The starting design is a nanobody modelled against a RelE/ParE family toxin from a type II toxin-antitoxin system of an uncultured Sphingomonas species. It lays its CDR loops across a largely helical face, with CDR3 also reaching a neighbouring strand. All structures and outcomes here are computed predictions, untested by experiment.

Target sequence: MLRFRTSEAAKADIRDIERYSRSAFGARAAGEYLRGLRGVFDRIVERPLAGAVVRQFADDLRSVGYRAHRIYYRIEGAEDLVVIRVLHQAQDAASILSDPQ

Starting nanobody: QVQLQESGGGSVQAGGSLKLSCAASGRTIDNLAMGWFRQAPGQDREFVATISTRGSTKYADSVKGRFTISRDNAKNTGYLQMNSLKPEDTAVYYCAADYDFYGNITENADYWGQGTQVTVSS

Numbering runs sequentially along each chain, with no antibody scheme. In CDR3, the binder's Y99, F101 and Y102 rest against largely nonpolar target surface, while its D98 and D100 pair with the target's K11. From CDR1 and CDR2, the binder's R27, D30 and R54 form salt bridges with the target's E18, R35 and D42, respectively. Each mutant is compared with the parent sequence, meaning the best design so far, and every replacement is in the binder.

Is predicted binding up, down or flat after Y to F at position 102? Up, by a large margin. The tyrosine hydrogen-bonds to the target's D42 and touches F4 and V45. Phenylalanine gives up the hydrogen bonds but packs more widely, adding the target's R5, F41 and V83. Without a hydroxyl to satisfy, the ring probably settles better into this greasy patch. This mutant becomes the parent sequence.

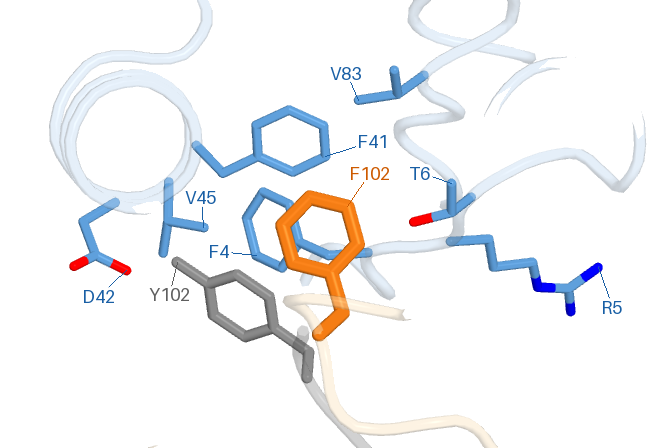
Y to F at position 102 near the target's F4, F41, D42 and V45, with the old side chain gray, the new one orange and target residues blue. The close-ups each come from a single predicted structure, whose polar contacts are dashed; the text counts only contacts that most of the models share.

Would a mutant with Y to L at position 99 be preferred for engaging the target? No, the parent sequence is predicted to bind better. Tyrosine lies across the target's I14, R15, E18 and L34, whereas leucine reaches only I14 and R15. The shorter side chain seems unable to span this helical surface.

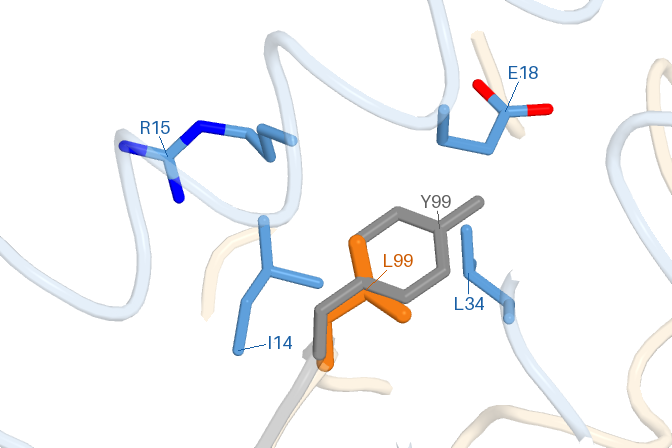
Y to L at position 99, with the target's I14, R15, E18 and L34.

In which direction do G to R at position 26 and R to L at position 54 push predicted binding? Downward. The new CDR1 arginine finds no lasting partner, and leucine in CDR2 cannot keep the salt bridge to the target's D42. The binder's D30 also loses its bridge to the target's R35. Lost charge pairing is a plausible cause, though neither replacement is tested alone.

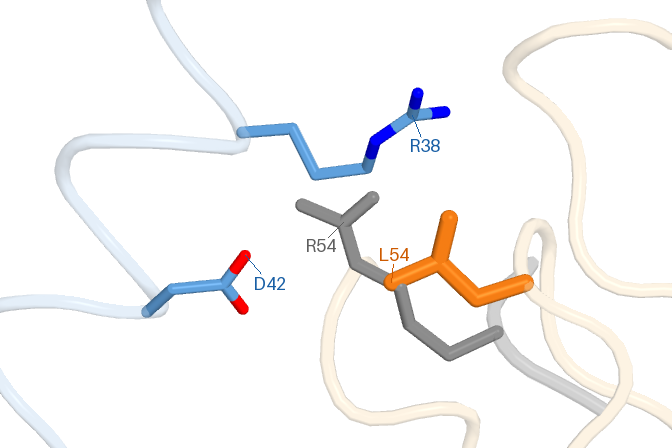
R to L at position 54, with the target's R38 and D42.

Would you keep or drop a mutant with F to D at position 102? Drop it; predicted binding suffers badly. The model can no longer place the binder with confidence. Aspartate likely fails because it puts a small, charged group where a ring covered the target's F4, F41, V45 and V83.

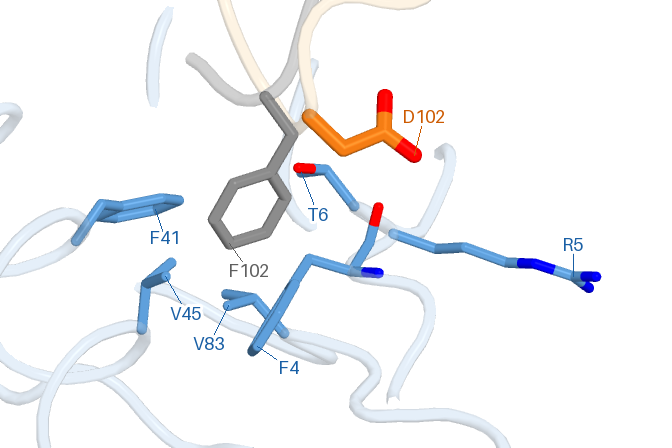
F to D at position 102, laid onto the parent's pose beside the target's F4, F41, V45 and V83.

Do D to N at position 100 and N to Q at position 108 cost us anything? Yes, some predicted binding is lost. N100 hydrogen-bonds to the target's T6 instead of resting against K11, and Q108 gains a backbone hydrogen bond with K11. Removing a negative charge beside that lysine may outweigh the new bonds, but the two effects cannot be separated.

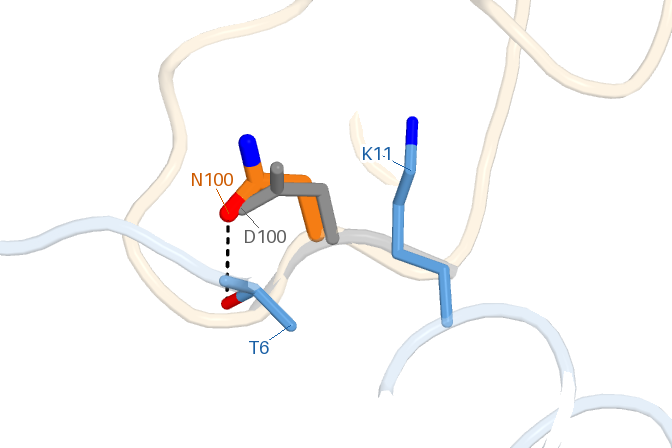
D to N at position 100, with the target's T6 and K11.

Up, down or flat: predicted binding after D to G at position 30, Y to F at position 99 and T to E at position 106? Far down, with no reliable binding pose. In the parent sequence, D30 holds the target's R35 and R38, Y99 covers the surface around I14, and T106 only grazes E8. Losing the aspartate, losing the hydroxyl or bringing an acid near E8 could each contribute.

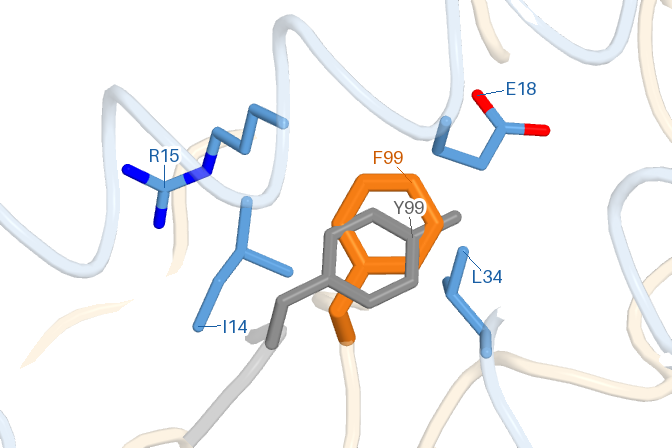
Y to F at position 99, with the target's I14, R15, E18 and L34.

Would a mutant with N to T at position 31, T to A at position 57 and E to S at position 107 be preferred? Yes, it is predicted to bind better. Threonine in CDR1 trades a hydrogen bond to the backbone of the target's G31 for packing against R35 as well as L34, which may suit its methyl group. The binder's D100 regains a salt bridge to the target's K11, and its N104 forms a backbone hydrogen bond there. Positions 57 and 107 make no lasting contact, but indirect effects are possible. All three replacements enter the parent sequence.

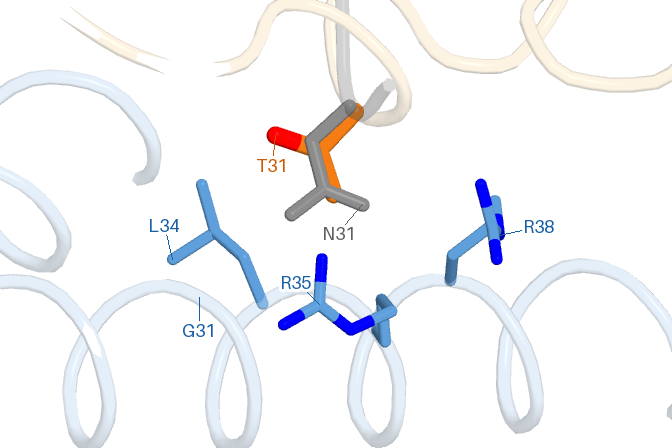
N to T at position 31, with the target's G31, L34, R35 and R38.

Which way does F to L at position 101 push predicted binding? Steeply downward. Leucine touches the same target residues, I14, L37, R38 and F41, while the binder's D100 and N104 lose their polar links to K11. A broad, flat ring may fill this site and brace CDR3 better than leucine can.

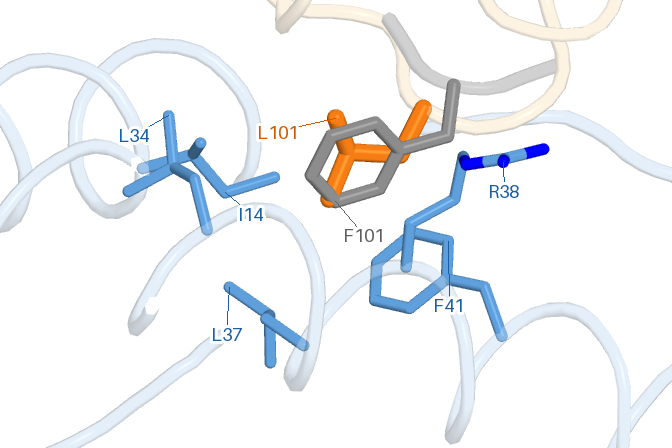
F to L at position 101, with the target's I14, L37, R38 and F41.

Would you keep a mutant with T to N at position 31, R to T at position 54 and F to W at position 101? Drop it; predicted binding suffers. Tryptophan retains phenylalanine's partners and adds the target's L34, and asparagine restores hydrogen bonds to G31 and R38. However, the salt bridge to D42 and the polar links to K11 vanish. The larger ring appears to fit, though its own effect is unknown.

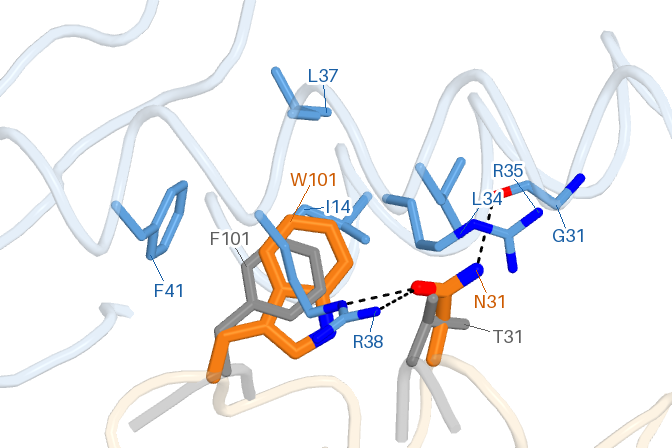
F to W at position 101 and T to N at position 31, with the target's I14, G31, L34, R38 and F41.

Is there a cost to D to G at position 30, D to Y at position 100 and Y to G at position 111? Yes, a large predicted loss, and the pose becomes uncertain. The two aspartates had paired with the target's R35 and K11, while Y111 only brushed R19. Stripping acids from opposite such a basic surface is the likeliest explanation.

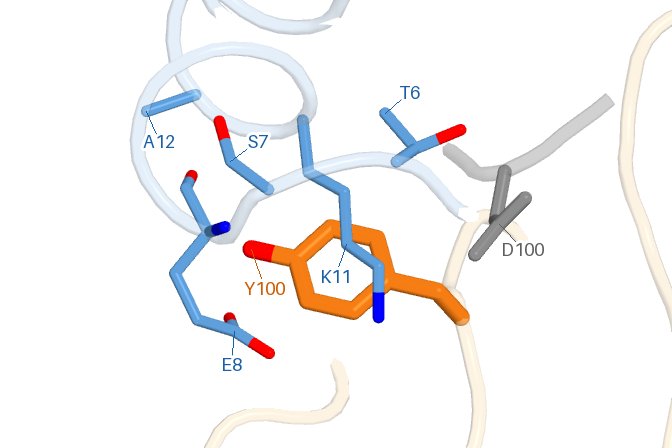
D to Y at position 100, laid onto the parent's pose near the target's T6, E8 and K11.

Is predicted binding up, down or flat after T to N at position 31, M to I at position 34 and R to T at position 54? Sharply down. Asparagine again hydrogen-bonds to the target's G31 and R38, and again the D42 salt bridge and polar links to K11 disappear. The binder's position 34 has no stable target contact, so any effect there would presumably come through the fold.

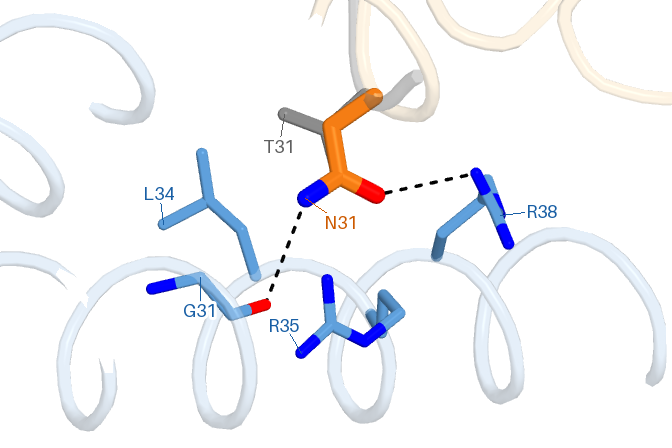
T to N at position 31, with the target's G31, L34, R35 and R38.

Would a mutant with R to K at position 27, F to V at position 101 and F to M at position 102 be preferred? No, the parent sequence is predicted to bind far better, and the mutant finds no dependable pose. Lysine preserves the charge facing the target's E18, so suspicion falls mainly on losing both rings around the target's F41.

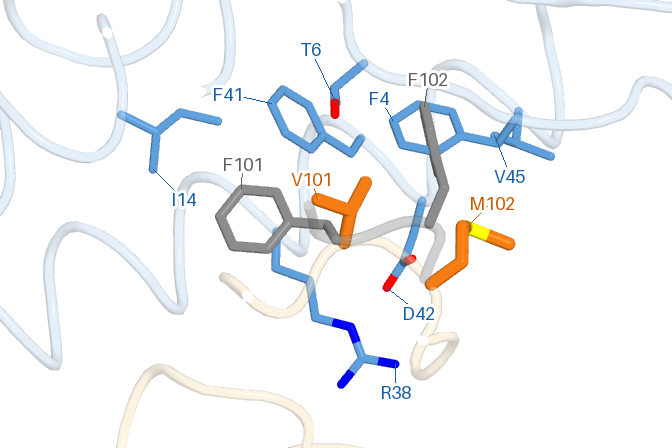
F to V at position 101 and F to M at position 102, with the target's F4, I14, F41 and V45.

In which direction do R to Y at position 54 and D to L at position 100 move predicted binding? Far downward, leaving no trustworthy pose. Neither newcomer can form the old salt bridges, to the target's D42 and K11 respectively. Nor can leucine's side chain hydrogen-bond to the target's T6. These edges of the interface seem to need charge more than bulk.

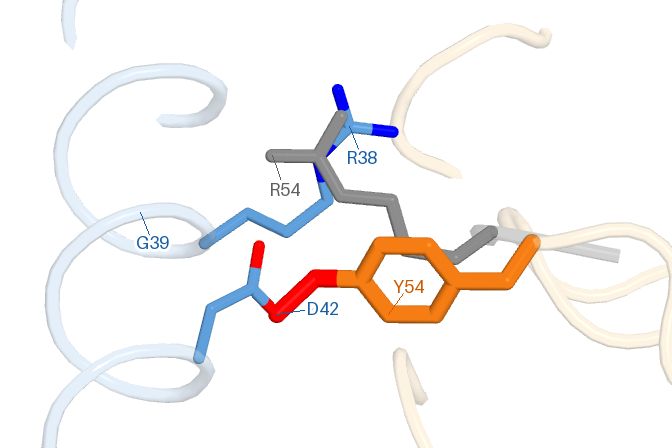
R to Y at position 54, with the target's R38, G39 and D42.

Would you keep or drop Y to G at position 111? Either way; predicted binding hardly shifts. The tyrosine only skims the target's R19, so little is lost. This points to the aspartate replacements as the trouble in the earlier mutant containing G111. The parent sequence keeps its tyrosine.

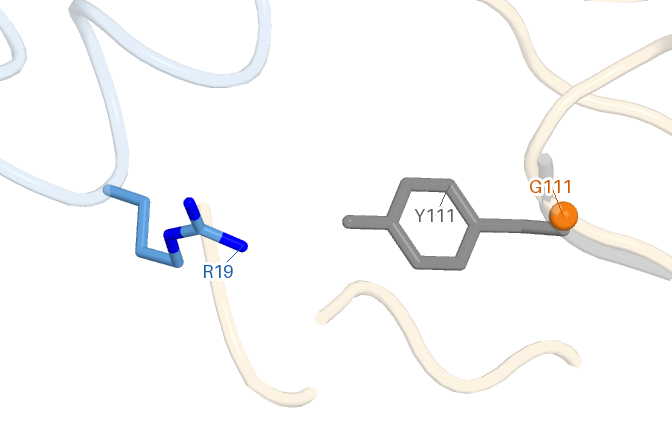
Y to G at position 111, with the target's R19.

Do T to E at position 28, F to I at position 101 and F to R at position 102 cost us anything? Yes, predicted binding falls heavily. I101 retains only the target's R38. R102 gains a salt bridge to the target's D42 but abandons R5, V45 and V83, while E28 scarcely reaches R22. The new charge pair apparently cannot repay the lost nonpolar packing.

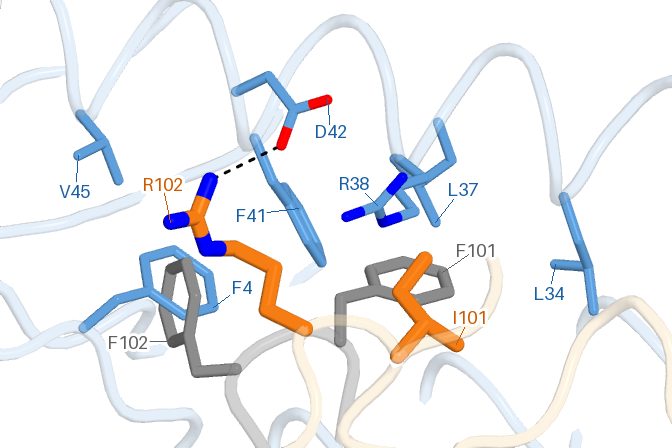
F to I at position 101 and F to R at position 102, with the target's F4, R38, F41, D42 and V45.

Up, down or flat: predicted binding after T to H at position 53? Down. Histidine presses against the target's R38, which threonine hardly touched, yet the binder's D100 and N104 lose their polar links to K11. Extra bulk in CDR2 may nudge the whole binder out of position.

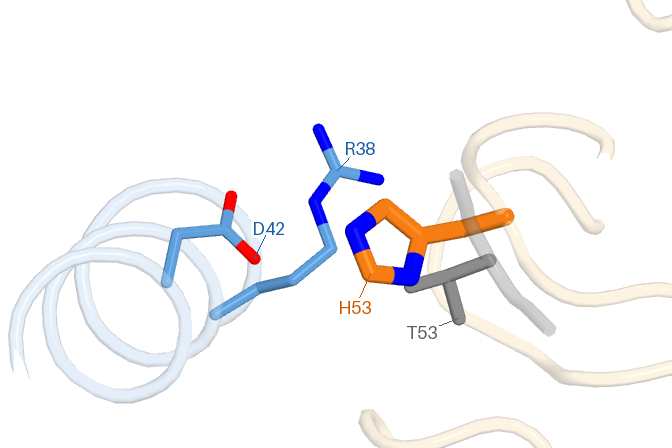
T to H at position 53, with the target's R38 and D42.

Would a mutant with D to G at position 98 be preferred? No, the parent sequence is predicted to bind much better, and the mutant's placement is uncertain. Glycine removes a salt bridge to the target's K11 and may also loosen CDR3 near its base.

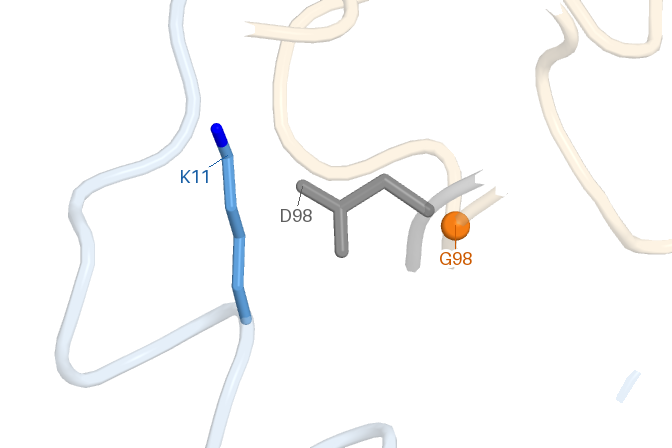
D to G at position 98, laid onto the parent's pose beside the target's K11.

Which way do A to G at position 33 and S to K at position 56 push predicted binding? Upward. Neither position holds a steady target contact before or after, so the contacts do not explain the gain. Both replacements join the parent sequence.

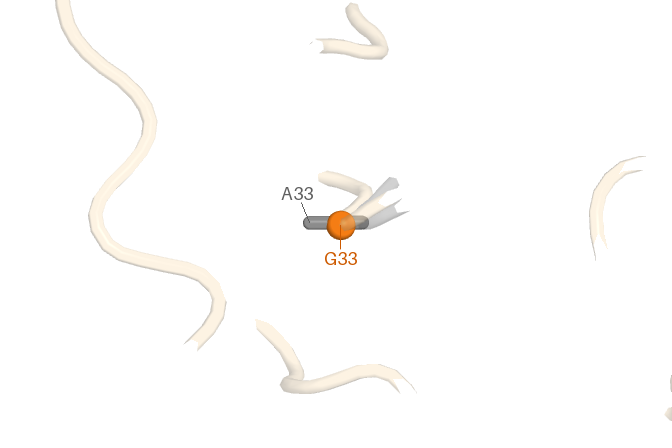
A to G at position 33, with no target residue close enough to be drawn.

Would you keep or drop R to D at position 27? Either way; predicted binding stays about level. Arginine pairs with the target's E18 while sitting near the like-charged R22, and aspartate reverses that arrangement. Each charge seems to win one attraction at the price of one repulsion. The parent sequence keeps R27.

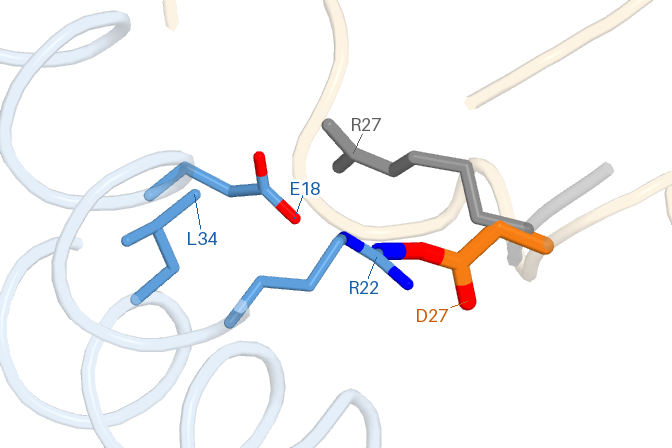
R to D at position 27, with the target's E18 and R22.

The best design overall carries F102, T31, A57, S107, G33 and K56. It has a confidently modelled interface and is predicted to bind far better than the starting nanobody.

Final sequence: QVQLQESGGGSVQAGGSLKLSCAASGRTIDTLGMGWFRQAPGQDREFVATISTRGKAKYADSVKGRFTISRDNAKNTGYLQMNSLKPEDTAVYYCAADYDFFGNITSNADYWGQGTQVTVSS

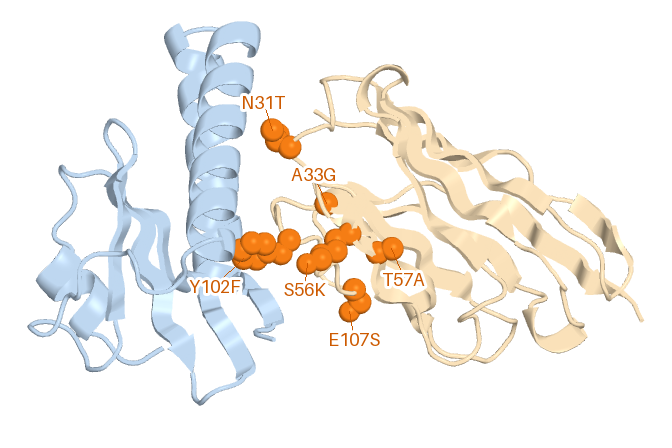
The whole final complex, with the target pale blue, the binder pale orange and side chains that differ from the start as orange spheres.

For this target, the predictions favor an aromatic CDR3 core ringed by matched charges. Phenylalanine suits binder position 101, against the target's I14, L37, R38 and F41, and position 102, against F4, F41, V45 and V83. Tyrosine at 99 spans the neighbouring helix.

Around that core, they favor the binder's D100 facing the target's K11, D30 facing R35 and R38, R54 facing D42, and T31 against L34 and R35, although that evidence comes from combined replacements. D98 is worth retaining even though its salt bridge is not evident in the final model. Position 27 tolerates either charge, and position 111 can spare its ring. Avoid smaller or charged side chains in the aromatic core, added bulk at 53, and removal of the acids facing the target's basic residues.